# Designing an antibody Fv against a bacterial P-II protein

The target is a bacterial member of the P-II family of nitrogen regulatory proteins. Its binding site is mostly helical, mixing charged and polar side chains with a few nonpolar ones.

Target sequence: MKRKLLTVITEQALERQLVQCIKAAGAHGYTITEARGEGQRGVRNADFDQGANIRVEVVCEANVAQQISEELHRRYFRDFAMVLYLSDVEVLRPEKF

Starting Fv: VH: QVQLQESGAEVMKPGASVKISCKATGYDILDGDMEWVKQRPGHGLEWIGEIRFFIRKTYYNEKFKGKATFTADTSSNTAYMQLSSLTSEDSAVYYCARYLLPIDYWGQGTTLTVSS VL: DIELTQSPATLSVTPGDSVSLSCRASQSVMISLHWYQQKSHESPRLLIKYASTLESGIPSRFSGSGSGTDFTLSINSVETEDFGMYFCQQQYSNVFTFGGGTKLEIK

Structure prediction before any mutation:
């Protein structure tokens, strides 16, 4: 069964807000891992932030992925470093996602 | 239970300022954002702006820049909106509303009457 | 700002009728459109979020559809407690805007 994998790479400072958004949109779960990297705008920093970046992954239905994507783009793209993309995935137990 | 309790109705003179409070119970205001909305009879609903508590940012509708100012006291779980230089156009019902994907709870509204 | 145009302005119906309310956006808001009910002397209440998702605790006679610029709120078999104002609201842009509303009233 096909689902979407939503991947968000952003500042660790947003973890709480991302988790709240994911849950409010009705996703069944998420995974957070440490991330490091550099984009075309160079090393990403907040004025007071030495924190790591995080990678948040959500396997969900397409409508849930769309809700989360639109919300994160509206609320955080202007003020935070954030990379967000969707992939198609095949899941073996679709009722869990 | 999530509740937003606004301060009571106000009658003000032109040129004055007023501060409307919005006390949240049933959740921590750091976990959501607060929207402020104006409603006049026959004019529908107008978004004044928002305060995003966790990232400590305020955003204003251009129509209300210089008119409205948002503050908060997170220790009392209370948000505030100050309206300055009042005119009769500011007579309205003012709502605070919690934003958590999307606006899901509204205060009871604060009626402001500005008359000479 | 994204303008939301609601039609009709007023809809007079008898309980038991089924109705549809329209909201049209001046530019695409994708699915970032929500529907609220406001009864007389009350604050607004969320009904439908993200075009078609029914809010918890809202009766299943309410449904929403659409994406982009054209959206519909449907009420199957209107009940007496459903009379009041209905607003659409978009959050696709940084400036939230509301439609002018549709008044649902008893015929």
């Amino acid at each position: 069964m096909k689902r979407k994998l939503l991947t968000v790479i952003t500042e660790q400072a947003l973890e709480r807000q991302l988790v709240q958004c994911i849950k409010a949109a009705g996703a069944h779960g998420y995974t957070i891992t440490e991330a490091r990297g550099e984009g075309q705008r160079g090393v990403r920093n907040a004025d007071f932030d030495q924190g790591a970046n995080i990678r948040v992954e959500v396997v969900c239905e397409a409508n849930v992925a769309q809700q989360i994507s639109e919300e994160l783009h509206r609320r955080y793209f202007r003020d935070f470093a954030m990379v967000l993309y969707l992939s198609d995935v095949e899941v073996l137990r679709p009722e869990k996602f | 239970q999530v509740q937003l309790q606004e301060s009571g109705a106000e009658v003000m003179k032109p040129g004055a300022s007023v501060k409307i409070s919005c006390k949240a119970t049933g959740y921590d205001i750091l976990d959501g954002d607060m929207e402020w909305v104006k409603q006049r009879p026959g004019h529908g609903l107008e978004w004044i702006g928002e305060i995003r508590f966790f990232i400590r940012k305020t955003y204003y509708n251009e129509k209300f820049k210089g008119k409205a100012t948002f503050t908060a006291d997170t220790s009392s779980n209370t948000a505030y909106m100050q309206l300055s230089s009042l005119t009769s156009e500011d007579s309205a019902v003012y709502y605070c509303a919690r934003y958590l994907l999307p606006i899901d709870y509204w205060g009871q509204g604060t009626t402001l009457t500005v008359s000479s | 700002d994204i303008e939301l145009t609601q039609s009709p302005a007023t809809l007079s119906v008898t309980p038991g009728d089924s109705v549809s309310l329209s909201c049209r956006a001046s530019q695409s808001v994708m699915i970032s459109l929500h529907w609220y009910q406001q009864k007389s002397h009350e604050s607004p209440r969320l009904l439908i979020k993200y075009a078609s998702t029914l809010e918890s605790g809202i009766p299943s006679r309410f449904s929403g559809s659409g994406s982009g610029t054209d959206f519909t709120l449907s009420i199957n078999s209107v009940e007496t407690e459903d009379f009041g104002m209905y607003f659409c609201q978009q959050q696709y842009s940084n400036v939230f805007t509301f439609g002018g509303g549709t008044k649902l009233e008893i015929k």

Heavy and light chain residues carry the prefixes H: and L:, and target residues carry none. Numbering is sequential along each chain. All structures and outcomes here were computed, and none was measured.

At the start, the heavy chain reached R16, Q17, A24, R75 and F80, the light chain lay against Q66, Q67 and E70, and both met E71 and R74.

## H:I55->M and H:L100->I

The first design, H:I55->M with H:L100->I, was predicted to bind better than the start. In CDR-H2, methionine packed against F80 as isoleucine had. In CDR-H3, position 100 traded a faint contact with Q20 for one with A24, while H:D31 lost its packing on Q20. These small shifts did not explain the gain. The pair became the best design so far.

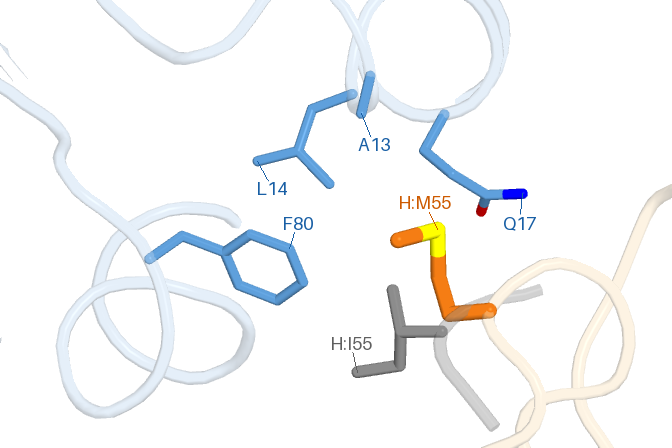
H:I55->M near Q17 and F80, with the old side chain gray, the new one orange and target residues blue. Each close-up shows one of several predicted models, with close polar atoms joined by dashes; some don't hold up in repeat predictions, and the text doesn't count them.

## H:M55->V and L:M30->N

Computed binding went down with H:M55->V and L:M30->N. Valine still reached F80, and asparagine added a hydrogen bond to E70. However, the neighboring CDR-L1 residues L:I31 and L:S32 lost their backbone hydrogen bonds to E70, which may have outweighed the new one.

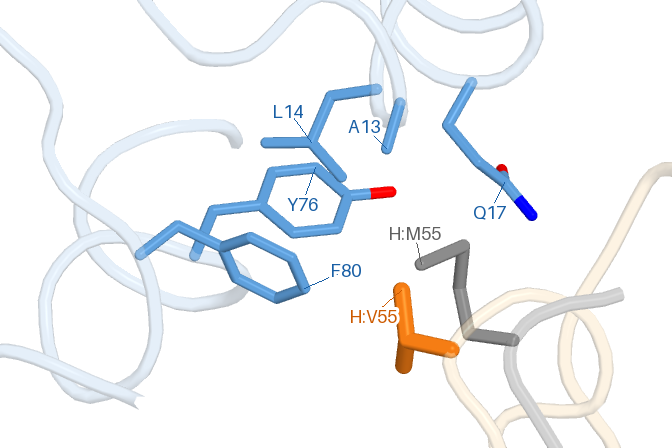
H:M55->V near Y76 and F80.

## L:S32->D

L:S32->D scored far below the best design so far. Serine had hydrogen bonded to E70 through both backbone and side chain; with aspartate, the complex could not be modelled reliably. A larger group, with the same charge as E70, probably suited this close contact poorly.

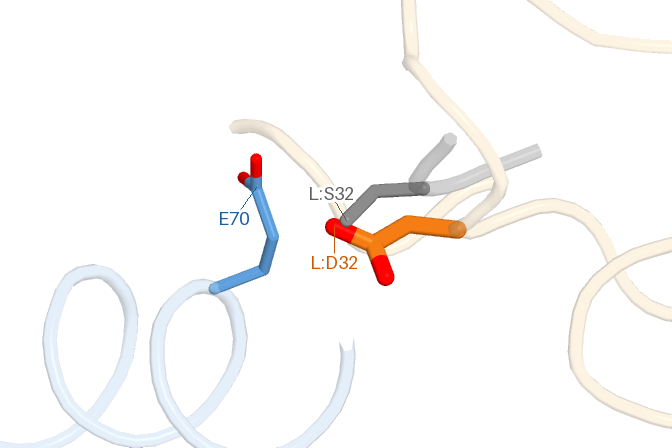
L:S32->D beside E70.

## L:I31->N

The swap L:I31->N was predicted to be deleterious. Isoleucine had packed against Q66 and Q67 and bonded to E70 through its backbone, whereas asparagine only grazed E70. The L:S32 backbone bond and the L:T53 bond to Q67 also disappeared. A new salt bridge from H:E50 to R75 apparently could not replace these contacts.

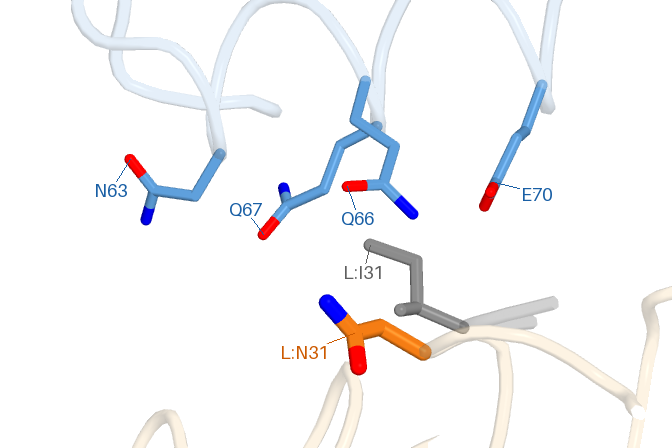
L:I31->N near Q66, Q67 and E70.

## L:S32->G and L:Y50->F

Combining L:S32->G with L:Y50->F gave a poorer predicted binder. In CDR-L2, phenylalanine preserved the packing on Q67. Glycine, which has no hydroxyl, made no lasting contact, and L:I31 lost its bond to E70 too. The weaker hold on E70 was the likelier cause, though the swaps were not separated.

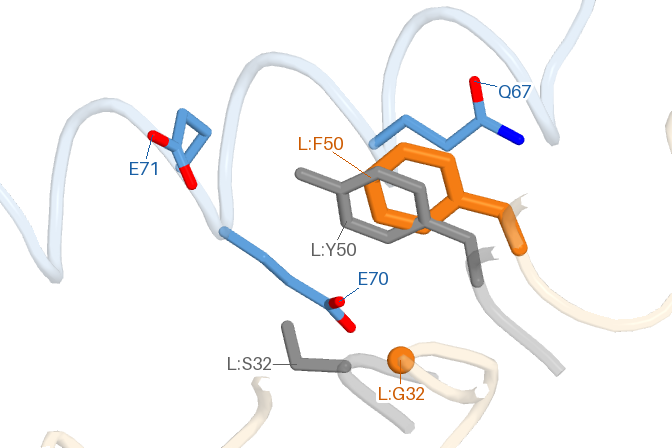
L:Y50->F and L:S32->G near Q67, E70 and E71.

## H:D33->S and L:V29->D

With H:D33->S and L:V29->D, computed binding fell steeply, and the Fv's placement became uncertain. The first swap removed a CDR-H1 salt bridge to R75. The second put an acid where valine had brushed the acidic E70. Either could have been responsible.

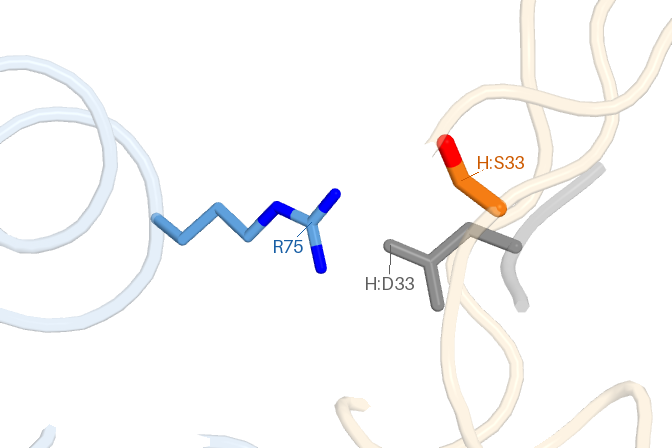
H:D33->S beside R75.

## H:F54->I and L:Y50->R

The design carrying H:F54->I and L:Y50->R was predicted to bind far worse, with no dependable model of the complex. The original rings had packed against Q17 and Q67, respectively. Flat aromatic faces can rest well against glutamine, and losing both may have cost too much.

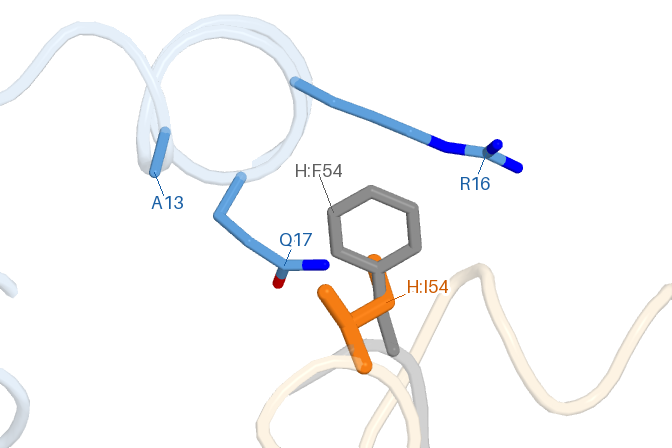
H:F54->I near R16 and Q17, laid onto the earlier design's pose.

## L:I31->S

L:I31->S lowered computed binding. Like asparagine, serine gave up the packing on Q66 and Q67 and only skimmed E70, and the L:S32 backbone bond was lost again. Both results suggested that this position needed more nonpolar surface than a small polar residue offers.

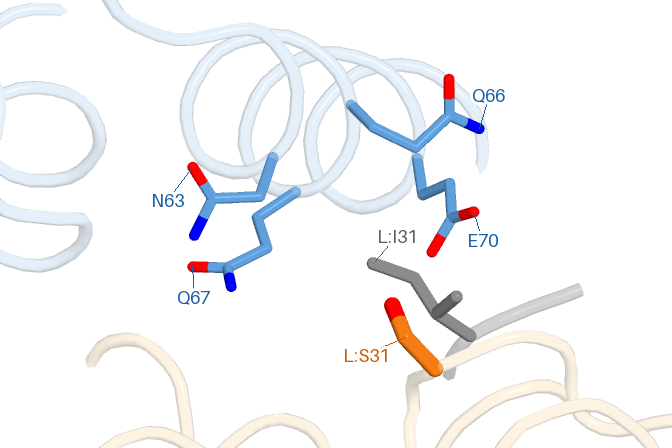
L:I31->S near Q66, Q67 and E70.

## L:M30->K

L:M30->K scored below the best design so far. Lysine packed on E70 as methionine had, but formed no salt bridge despite its opposite charge. As in the design with asparagine here, L:I31 and L:S32 lost their backbone bonds to E70, hinting that methionine helped seat the loop.

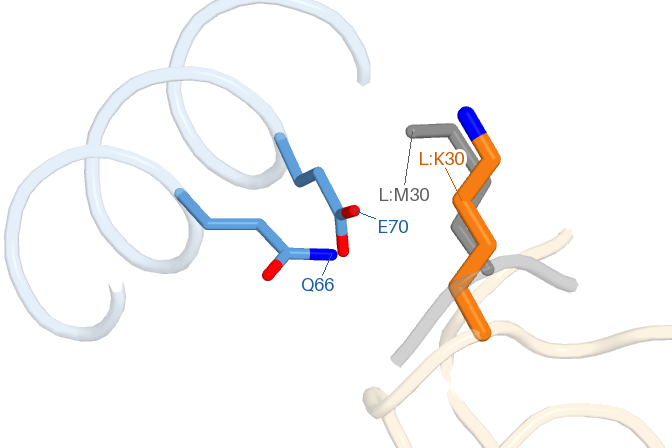
L:M30->K near Q66 and E70.

## L:M30->L and L:S32->K

Together, L:M30->L and L:S32->K were predicted to be strongly deleterious. Both original residues had contacted E70, and the new design had no trustworthy binding position. Leucine was the milder change; lysine may have been too long for serine's place, whatever its charge.

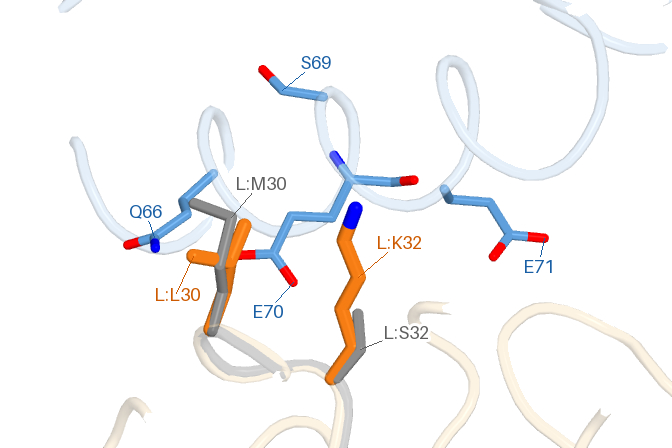
L:S32->K and L:M30->L near S69, E70 and E71, laid onto the earlier design's pose.

## L:I31->Y and L:S93->M

The pair L:I31->Y and L:S93->M was predicted to be neutral and was not kept. Tyrosine retained the packing on Q66, consistent with a need for bulk, but lost Q67 and E70. In CDR-L3, methionine lost serine's light touch on R74, and a hydrogen bond to R74 appeared at L:N94 as another vanished at L:Q91.

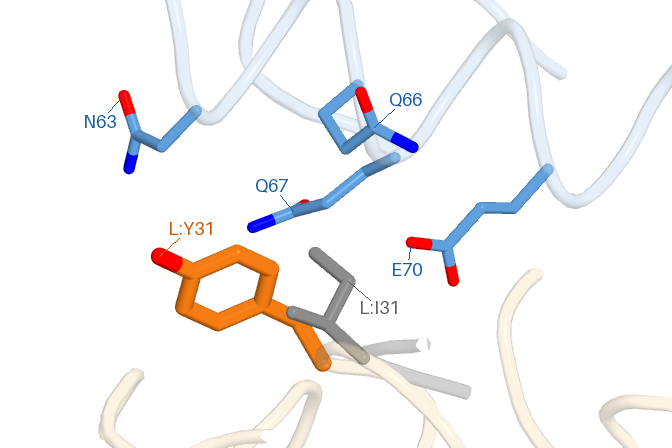
L:I31->Y near Q66, Q67 and E70.

## H:E50->L and L:F96->V

H:E50->L with L:F96->V was predicted to bind worse. Phenylalanine had packed on R74, which glutamate had only grazed, and neither replacement held a contact. L:Q91 also lost its hydrogen bond to E71. Aromatic rings pair well with arginine, so losing the ring plausibly contributed.

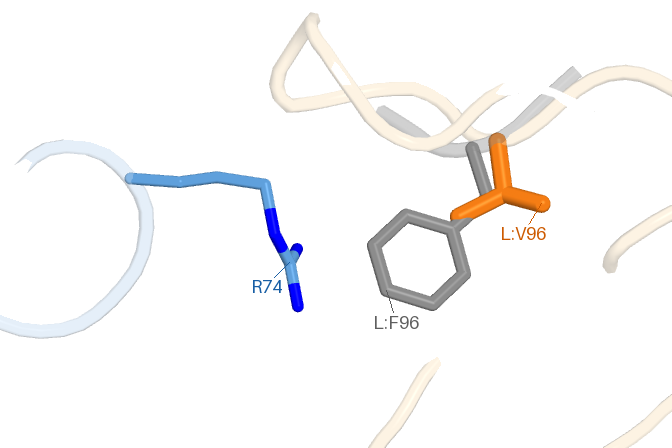
L:F96->V beside R74.

## H:Y99->E and L:S32->R

Computed binding dropped sharply with H:Y99->E and L:S32->R, and no reliable complex emerged. Tyrosine had hydrogen bonded to E71 and R74 and packed on E71 and R75. Glutamate brought a like charge toward E71, while arginine, like lysine before it, may have crowded the spot beside E70.

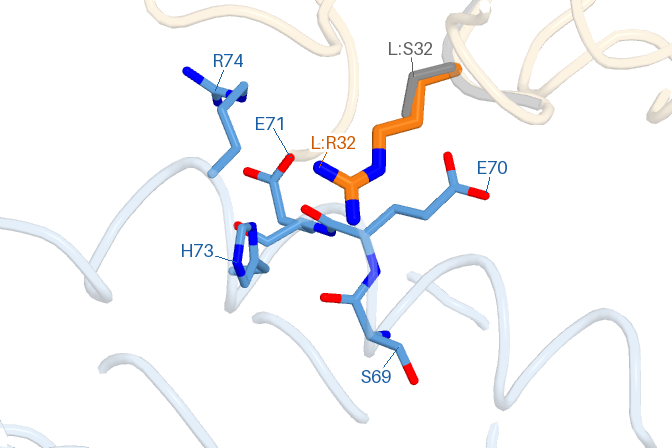
L:S32->R near E70, E71 and R74, laid onto the earlier design's pose.

## H:Y99->M and L:S93->T

Computed binding went up with H:Y99->M and L:S93->T, making this the best design so far. Methionine only lightly touched E71, R74 and R75, and threonine, like serine, just reached R74. Next to the methionine, H:I100 gained packing on A24 and a backbone hydrogen bond to R75, and H:D31 regained Q20.

Removing the ring may have let CDR-H3 settle closer, though neither swap was tested alone. The gain came despite the loss of both CDR-L1 backbone bonds to E70 and of L:I31's packing on Q67.

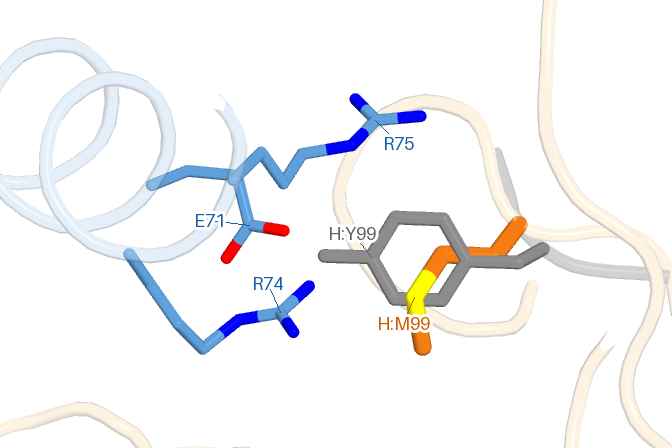
H:Y99->M near E71, R74 and R75.

## L:T53->S and L:N94->I

L:T53->S with L:N94->I left computed binding about level and was not carried forward. Serine kept threonine's hydrogen bonds to N63 and Q67, suggesting that the hydroxyl was what mattered. Isoleucine packed on R74 instead of bonding to it. Elsewhere, H:E50 gained a salt bridge to R74, while L:Y50 lost a hydrogen bond to E71.

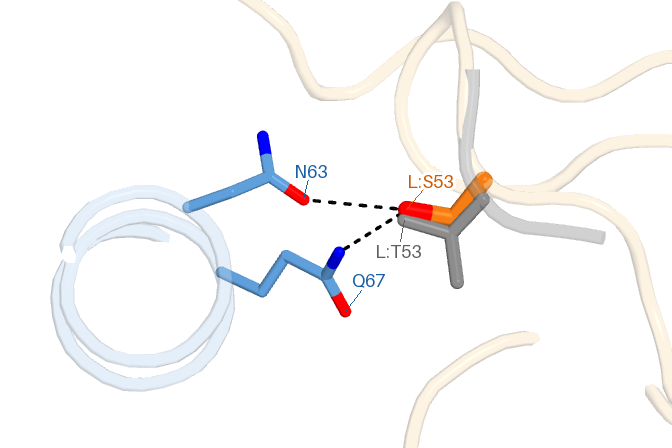
L:T53->S near N63 and Q67.

## H:D33->N

H:D33->N was predicted to be beneficial and became the best design so far. By this stage the aspartate had only marginal contact with R75, as did asparagine, so removing the charge sacrificed no salt bridge. The benefit may have been indirect: H:L101 gained packing on C21, and L:I31 recovered its contacts with Q67 and E70, although L:Y50 lost its bond to E71.

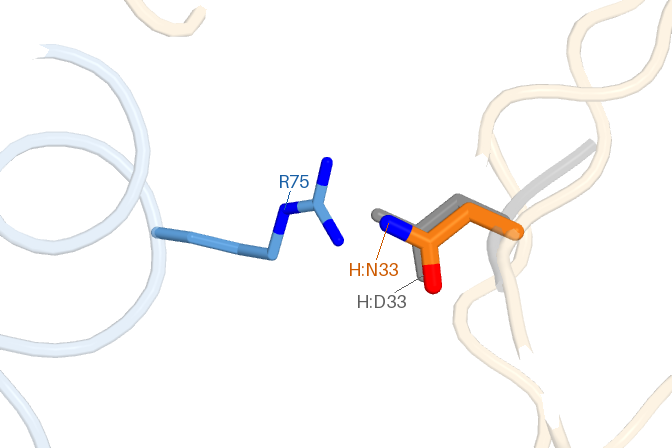
H:D33->N beside R75.

## H:N33->W and H:M55->Y

Adding H:N33->W and H:M55->Y produced a poorer predicted binder. Tryptophan packed on R75 and Y76, and tyrosine on Y76 and F80. Yet H:R52 lost its packing on R75 and its bond to that residue's backbone, and L:I31 lost its bond to E70. The larger rings may have gained contacts by displacing more useful ones.

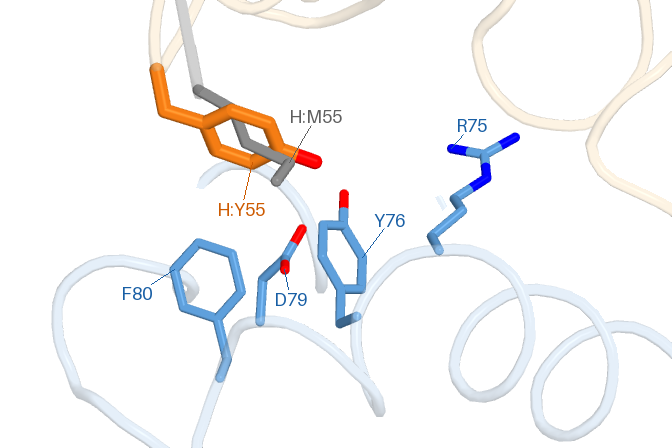
H:M55->Y near Y76, D79 and F80.

## What the predictions favor at this site

The best design overall carried H:D33->N, H:I55->M, H:Y99->M, H:L100->I and L:S93->T. It was predicted to bind far better than the start, with a confidently modelled interface.

Final Fv: VH: QVQLQESGAEVMKPGASVKISCKATGYDILDGNMEWVKQRPGHGLEWIGEIRFFMRKTYYNEKFKGKATFTADTSSNTAYMQLSSLTSEDSAVYYCARMILPIDYWGQGTTLTVSS VL: DIELTQSPATLSVTPGDSVSLSCRASQSVMISLHWYQQKSHESPRLLIKYASTLESGIPSRFSGSGSGTDFTLSINSVETEDFGMYFCQQQYTNVFTFGGGTKLEIK

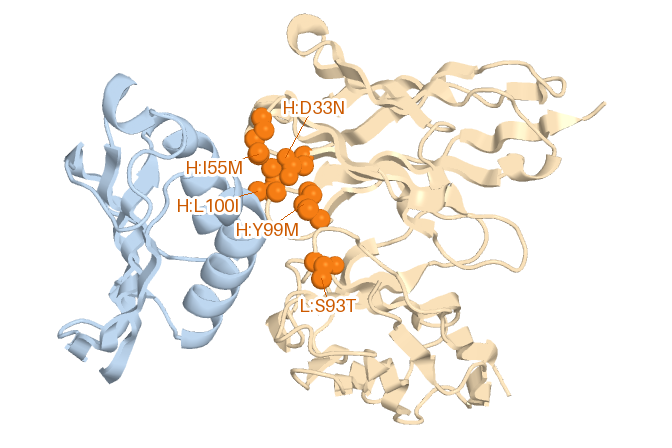
The final complex, with the target pale blue, the binder pale orange and side chains that differ from the start as orange spheres.

Around Q66, Q67 and E70, the predictions favor methionine at L:30, a bulky residue such as isoleucine at L:31, and serine at L:32. They disfavor small polar residues at L:31. Every design that charged L:32 fared far worse, although only aspartate was tested alone. Nearby, they support a ring at L:50 and a hydroxyl at L:53.

Around E71, R74 and R75, the favored design kept L:F96 for packing and L:Q91 and H:R52 for hydrogen bonds, with uncharged residues of moderate size at H:33 and H:99. Nonpolar H:I100 and H:L101 covered the patch around A24, H:F54 and H:M55 packed on Q17 and F80, and H:D28 and H:D31 formed salt bridges with R16.

The predictions argue against adding charge merely because an opposite charge lies nearby, and against placing large rings at both H:33 and H:55. They favor modest swaps that leave room for neighboring residues to pack and form backbone hydrogen bonds.